The target is the bacterial large ribosomal subunit protein uL11.

Target sequence: MATKPIRANLKIKIRGGQASAAPPVGSTLGQYGVNMMDFVVPFNDQTKDKMGQNLTVHITIYEDRTMSWRIVGTPTDELILSALKVDKGSGEPNKTKVTKKLSDRQLTEIAQAKAEDMNTQDVDAVKKMVAGTARSMGVEIEG

Starting binder sequence: SFGMPDEQLLRRIDAAVAELRRKLADPGSGVTRSDISRTFLELYYAMKSPANRRRVYDANRELQ

Here is the predicted structure of the unmutated complex.
């Protein structure tokens, strides 16, 4: 699946490890009918090392009521690792093998996020930078 | 310390799932997806074992 239709893009401030059903998380996600547990549980697990730190989170909500999210200002290497983990958790036929490859879609998504963080519209330049970081980490780019 | 044992909590979830699904389908019930997610999130963190947390997580996803 290349790209799902987007219903909303949200920006919410949440302390690491402390997302909950309370406002603003529960009220905002509830407006869109999405399952807040699909955000709260993995967000808290992934941000345990940032407990209590004030984080800005960009959440993308799709028309099928699924979502993706990222923390603003996240270093590029962390974004790459997170993208690899998300794809591994989506029911791959080879569940035990760790893949070190980014798809072009994943690369573009990371680049779009970083371009927004950098206040630039030159996504192609950012994409080359992200690809360079991925290669330095031993991660290959598909396509 | 407020421990209802995990097994008792899970049985209450199983018993409630069909009724919650029916209430969610009925706008007049006043039950929302947000209400269900809030309740199941509280249950998730009340569970002591990872396997039971996974069961609560999966039950909520089936209702959504």
């Amino acid at each position: 699946m290349a790209t799902k239709p987007i219903r909303a893009n949200l920006k919410i401030k949440i302390r690491g490890g402390q997302a909950s059903a309370a406002p603003p998380v529960g009220s905002t996600l509830g407006q869109y009918g999405v399952n807040m547990m699909d955000f709260v549980v993995p967000f808290n697990d992934q941000t345990k090392d940032k407990m209590g730190q004030n984080l800005t989170v960009h959440i993308t909500i799709y028309e099928d009521r699924t979502m993706s999210w990222r923390i603003v200002g996240t270093p590029t290497d962390e974004l790459i690792l997170s993208a690899l983990k998300v794809d591994k958790g989506s029911g791959e036929p080879n569940k035990t093998k760790v893949t070190k490859k980014l798809s072009d879609r994943q690369l573009t998504e990371i680049a779009q996020a970083k371009a927004e963080d950098m206040n630039t519209q030159d996504v192609d330049a950012v994409k080359k930078m992200v690809a360079g970081t991925a290669r330095s980490m031993g991660v290959e780019i598909e396509g | 310390s407020f421990g209802m044992p995990d097994e008792q909590l899970l049985r209450r979830i199983d018993a409630a799932v069909a009724e919650l699904r029916r209430k969610l389908a009925d706008p007049g019930s006043g039950v929302t997806r947000s209400d269900i997610s809030r309740t199941f999130l509280e249950l998730y963190y009340a569970m002591k074992s990872p396997a039971n947390r996974r069961r609560v997580y999966d039950a909520n996803r089936e209702l959504q």

All structures here are predicted, and every statement about binding rests on a computed assessment of the modelled interface, not on a measurement.

The first candidate makes three changes to the starting binder: Y44V in helix 2, and Y57F and N60Q in helix 3. Both tyrosines pack against the target's M37 and V41, and Y57 also hydrogen-bonds to target D38. N60 hydrogen-bonds to target N35 and rests on M37. The combination is predicted to weaken binding greatly, and the starting design remains the parent. No reliable bound pose emerges. Lost packing, the missing tyrosine hydroxyl or the longer amide could each be responsible.

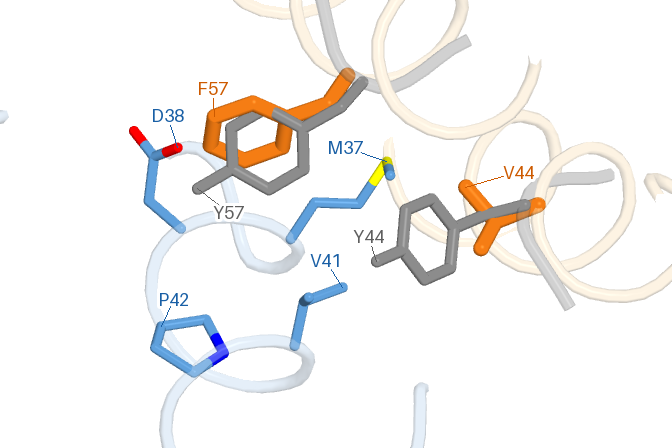
Binder changes Y57F and Y44V, laid onto the parent's pose near target M37, D38, V41 and P42, with old side chains in gray, new ones in orange and target residues in blue. The close-ups each come from a single predicted structure, whose polar contacts are dashed; some don't hold up in repeat predictions, and the text doesn't count them.

F40R replaces a helix 2 phenylalanine that only grazes the target's M37. This change is expected to hurt and is not kept. The model cannot place the binder with confidence. Arginine probably makes a poor neighbour for methionine, and the phenyl ring may also support the binder's own fold.

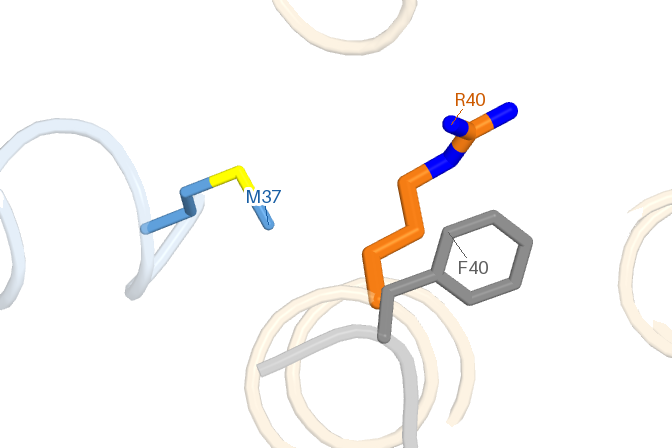
Binder change F40R beside target M37.

Next, S34Q, Y57K and Q64E are tried together. In helix 2, S34 lightly touches the target's G30 and M36. Y57 has its contacts with target M37, V41 and D38, and Q64, at the binder's C-terminus, lies against target N35. The candidate underperforms badly in silico and is set aside. Its pose is uncertain. Trading an aromatic ring for lysine beside a hydrophobic patch is a plausible cause, but the other two changes cannot be excluded.

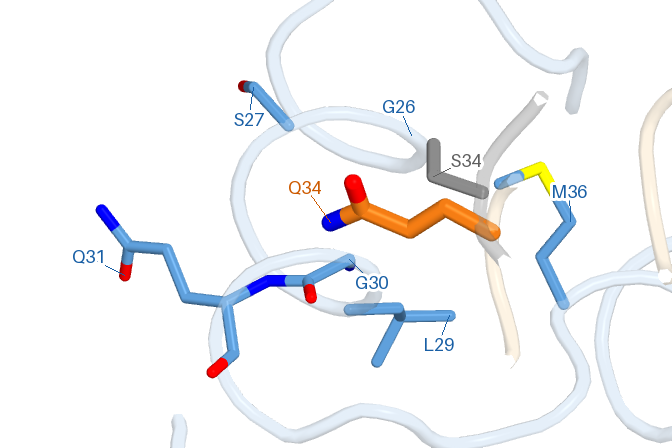
Binder change S34Q, laid onto the parent's pose near target G26, G30 and M36.

Another candidate combines S37Q, R38L and R61H. In helix 2, S37 hydrogen-bonds to the target's N35 and packs on M36, while R38 lies against target A21 and hydrogen-bonds to its backbone. In helix 3, R61 forms a salt bridge with target D38. Predicted binding is much weaker, so the parent stays. The prediction settles on no clear pose. Leucine has no side-chain hydrogen-bond donor, histidine is short and mostly neutral, and glutamine needs more room than serine, so any of them could disturb the interface.

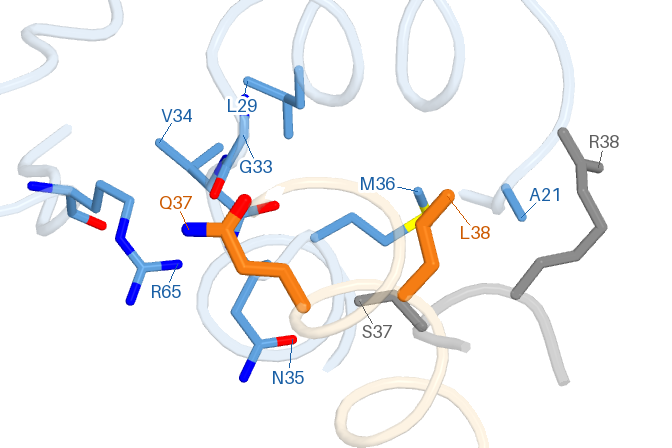
Binder changes R38L and S37Q, laid onto the parent's pose near target A21, N35 and M36.

N60L alters only the helix 3 asparagine that hydrogen-bonds to the target's N35 and packs on M37. It is predicted to impair binding severely and is dropped. No dependable complex is modelled. Leucine is close to asparagine in size and could in principle suit a methionine, which suggests that the amide's hydrogen bond to N35 is what this position needs.

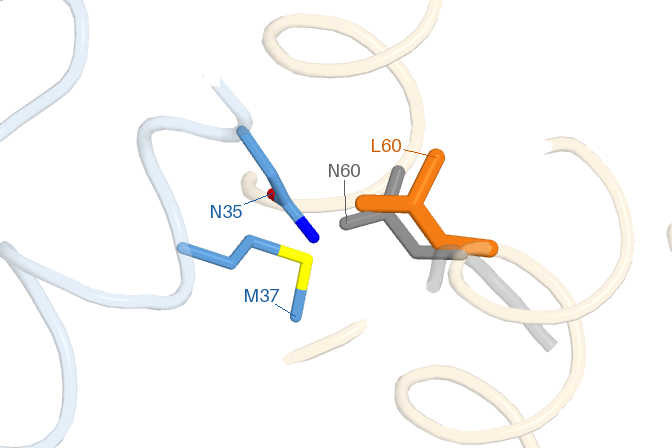
Binder change N60L near target N35 and M37.

With F40W, the phenylalanine at the edge of the target's M37 becomes a larger aromatic. The candidate underperforms the parent in silico and is not carried forward. Tryptophan still only brushes M37, although binder L41 gains packing on target M36. These contacts do not explain the decline. Since arginine also fares worse here, the size and nonpolar character of phenylalanine may simply fit best.

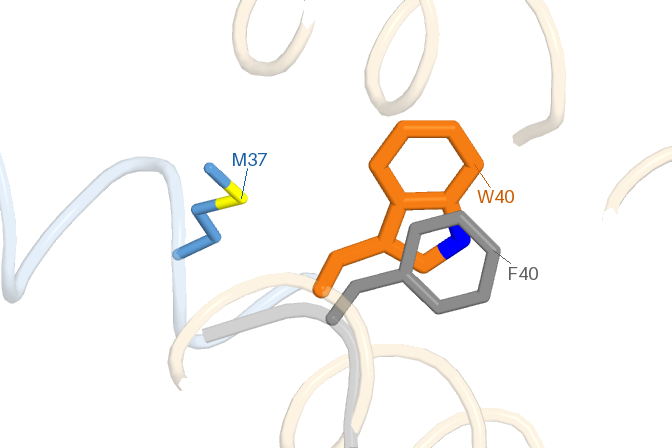
Binder change F40W beside target M37.

R61G removes the helix 3 side chain that pairs with the target's D38. A large loss of binding is predicted, and the parent is unchanged. The binder no longer has a well-defined pose. Glycine cannot make the salt bridge and also tends to destabilize helices, so both the charge and the shape of helix 3 may be involved.

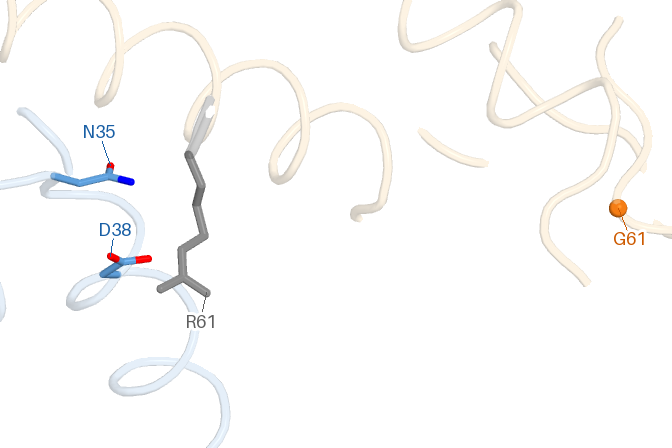
Binder change R61G, laid onto the parent's pose near target N35 and D38.

Y44V now appears alone, shortening the helix 2 residue that covers the target's M37 and V41. It is expected to hurt considerably and is discarded. As in the first candidate, there is no trustworthy pose, so this change is enough to produce such a result without Y57F or N60Q. Valine is hydrophobic, but probably too short to reach across the surface that the tyrosine ring covers, and its branching is less favorable in a helix.

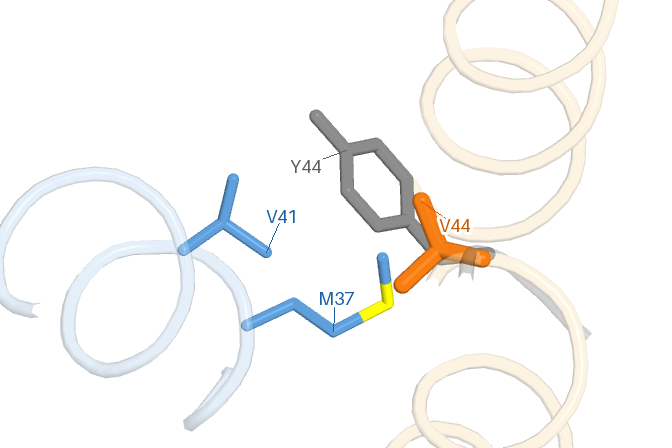
Binder change Y44V near target M37 and V41.

The next candidate carries R33M, S37E and R61G. In helix 2, R33 packs against the target's R65 despite their like charges. S37 contacts target N35 and M36, and R61 pairs with target D38. Together the changes are predicted to weaken binding sharply, and none is kept. The placement of the binder is unresolved. R61G does comparable damage alone, so this result cannot show whether removing the like-charge pair at position 33 is useful, or what glutamate does at 37.

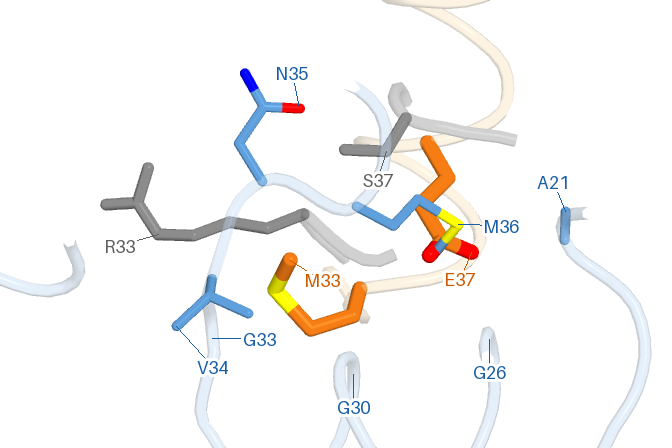
Binder changes S37E and R33M, laid onto the parent's pose near target G33, V34, N35 and M36.

Q64L puts a hydrophobic side chain in place of the terminal glutamine, which packs on the target's N35. The candidate falls far below the parent in silico and is left behind. It yields no convincing pose. The contact with N35 seems to call for a polar partner, and glutamine offers an amide that leucine lacks. Even a residue at the very end of the chain can matter to the prediction.

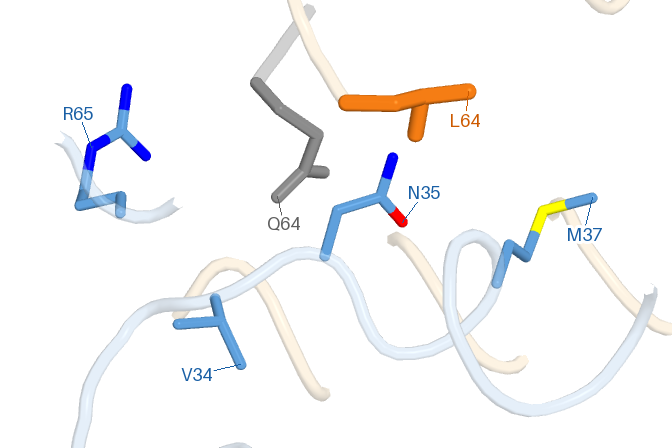
Binder change Q64L, laid onto the parent's pose near target V34, N35, M37 and R65.

I13Q lies in helix 1, where the isoleucine has no consistent contact with the target. The change is predicted to strengthen binding, and this candidate becomes the parent. Q13 makes no consistent target contact either, but the interface shifts elsewhere. Binder F40 now packs on target M37 and Q64 gains a hydrogen bond to target N35, while L41 loses its packing on target A21. The benefit is presumably indirect, perhaps through a small adjustment in how the binder's helices sit together.

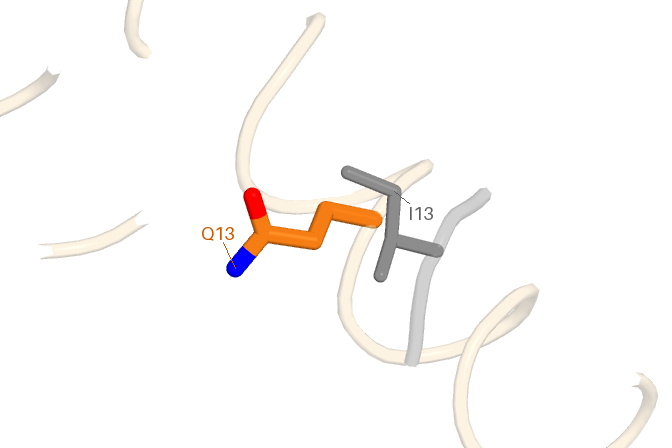
Binder change I13Q, with no target residue close enough to be drawn.

On this new parent, M4L, Q8E and V56A are introduced together. M4 in the N-terminal loop and Q8 in helix 1 have no lasting contact with the target, and V56 in helix 3 only skims target M37. The candidate outperforms the parent by a wide margin in silico and replaces it, carrying all three changes forward along with I13Q. L4 and E8 still lack steady contacts, and A56 touches M37 just as lightly, so contacts do not account for the gain. Alanine favors helices more than valine does, which might steady helix 3, but no single change can be given the credit.

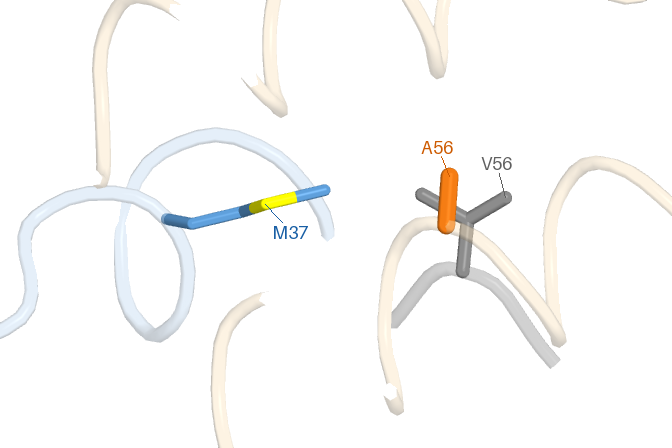
Binder change V56A beside target M37.

L41Y, Y57A and Q64E make up the next candidate. In helix 2, L41 packs on the target's M37 and V40. Y57 covers target M37 and V41 and bonds to D38, while Q64 now both packs on and hydrogen-bonds to target N35. This set is expected to hurt a great deal and is not adopted. No firm pose is found. Tyrosine may crowd the leucine's site, alanine gives up both a ring and a hydroxyl, and glutamate swaps an amide for a negative charge. Their separate effects are unknown.

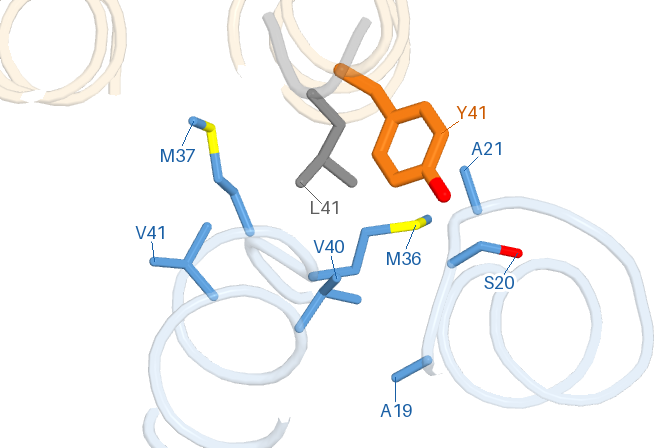
Binder change L41Y, laid onto the parent's pose near target A21, M36, M37, V40 and V41.

R61K exchanges the arginine in the salt bridge with the target's D38 for lysine. Predicted binding is essentially unchanged, and the parent keeps R61. Lysine forms the same salt bridge. Set beside the glycine result, this suggests that the position needs a long, positively charged side chain, with no special requirement for arginine's guanidinium group.

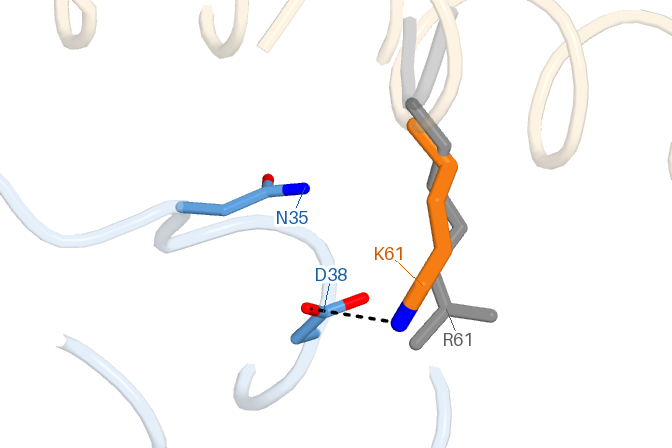
Binder change R61K near target N35 and D38.

A further candidate brings together R33Q, A56E and N60S. In the current parent, R33 packs on the target's G33 and remains close to the like-charged R65. A56 sits at the fringe of target M37, and N60 bonds to target N35 while packing on M37. The changes are predicted to impair binding heavily, so the parent stands. The model gives no secure pose. Serine may be too short to reach N35, and glutamate brings a charge near M37. Any benefit from neutralizing position 33 would be hidden by such effects.

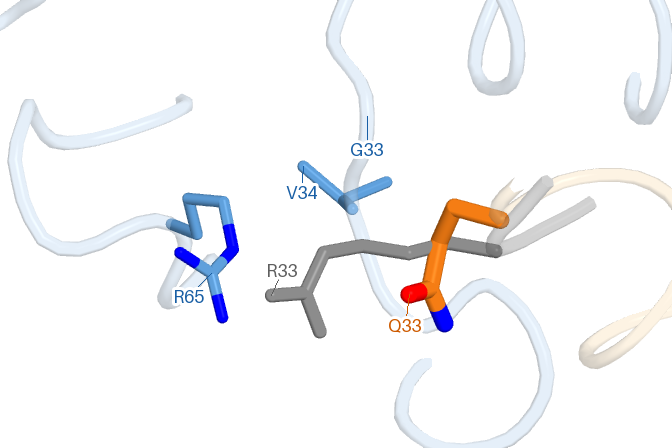
Binder change R33Q, laid onto the parent's pose near target G33, V34 and R65.

A56E is then tested by itself, replacing the alanine that lightly touches the target's M37. It too underperforms greatly in silico and is not retained. Again the pose is uncertain, so this change alone could account for the previous result. Valine and alanine are both accommodated here, which suggests that the space beside M37 suits a small nonpolar group and not a longer, charged one. A light contact does not mean that a position is free to vary.

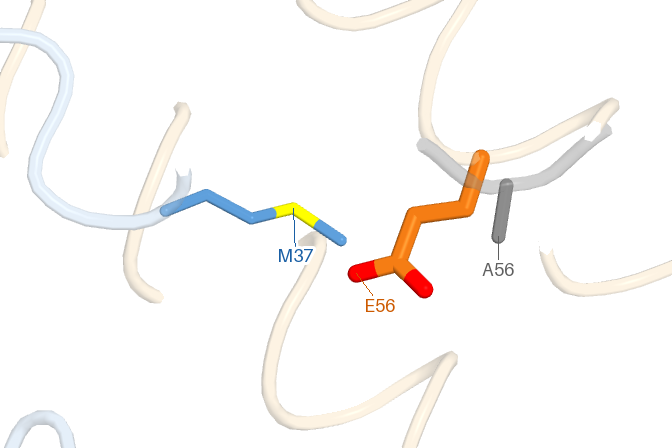
Binder change A56E, laid onto the parent's pose beside target M37.

S37Y enlarges a helix 2 serine that, in this parent, hydrogen-bonds to the target's N35 and to the backbone of M36, and also packs on M36. The prediction is for much weaker binding, and the parent keeps serine. Tyrosine still packs on M36 but makes neither hydrogen bond, and binder Q64 loses its own bond to N35. Serine's hydroxyl, held close to the helix, appears well placed for these partners, whereas tyrosine's lies beyond a bulky ring. The poor candidates containing S37Q and S37E fit this reading, though both carry other changes.

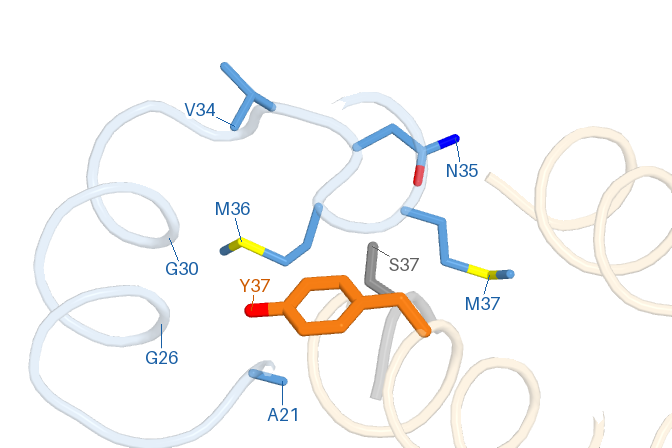
Binder change S37Y near target V34, N35, M36 and M37.

L41S shrinks the helix 2 leucine that packs on the target's M37 and V40. The change is expected to hurt and is not taken up. Serine keeps contact with M37 but no longer reaches V40. A small polar side chain probably leaves this hydrophobic surface partly uncovered.

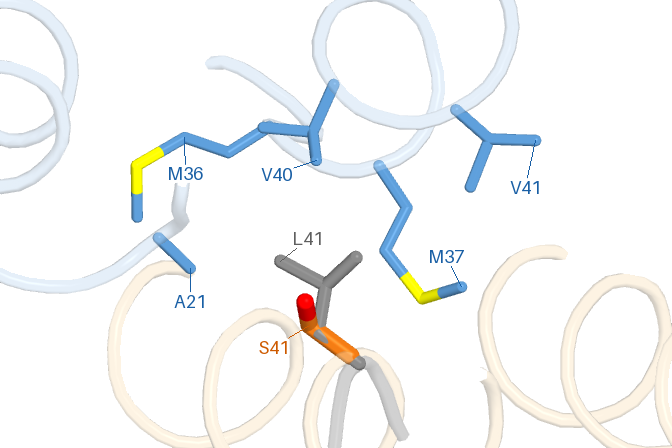
Binder change L41S near target A21, M36, M37, V40 and V41.

The best design overall is the starting binder with M4L, Q8E, I13Q and V56A. It is predicted to bind far better than the start, and its interface is modelled with confidence.

Final binder sequence: SFGLPDEELLRRQDAAVAELRRKLADPGSGVTRSDISRTFLELYYAMKSPANRRRAYDANRELQ

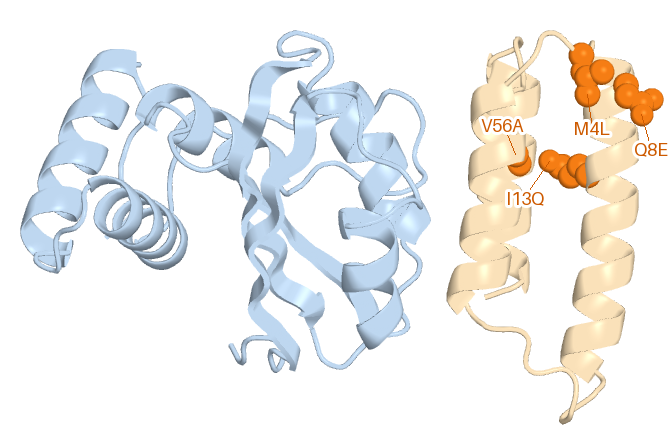
The whole final complex, with the target in pale blue, the binder in pale orange and the side chains that differ from the start shown as orange spheres.

The predictions favor a binder whose helices 2 and 3 surround the target's M37 with nonpolar surface. That means phenylalanine at binder position 40, leucine at 41 to reach target V40, a large ring such as tyrosine at 44 to reach target V41, and a small nonpolar residue at 56. Y57 also packs on M37 and V41 and bonds to D38, although it is never changed alone.

Around this patch, the predictions favor well-placed polar groups. Target N35 is served by a small hydroxyl at binder position 37 and by amides at 60 and 64, and target D38 by arginine or lysine at 61. The best design also keeps binder R33 on target G33, R38 on target A21 and Y45 bonded to target N44, but their individual importance is untested.

The changes to avoid are charge at binder positions 40 and 56, extra bulk at 37 or 40, short side chains at 41 or 44, leucine in place of the amides at 60 and 64, and glycine at 61. The predicted gains come from changes away from the interface or at its edge, with the central contact residues left in place.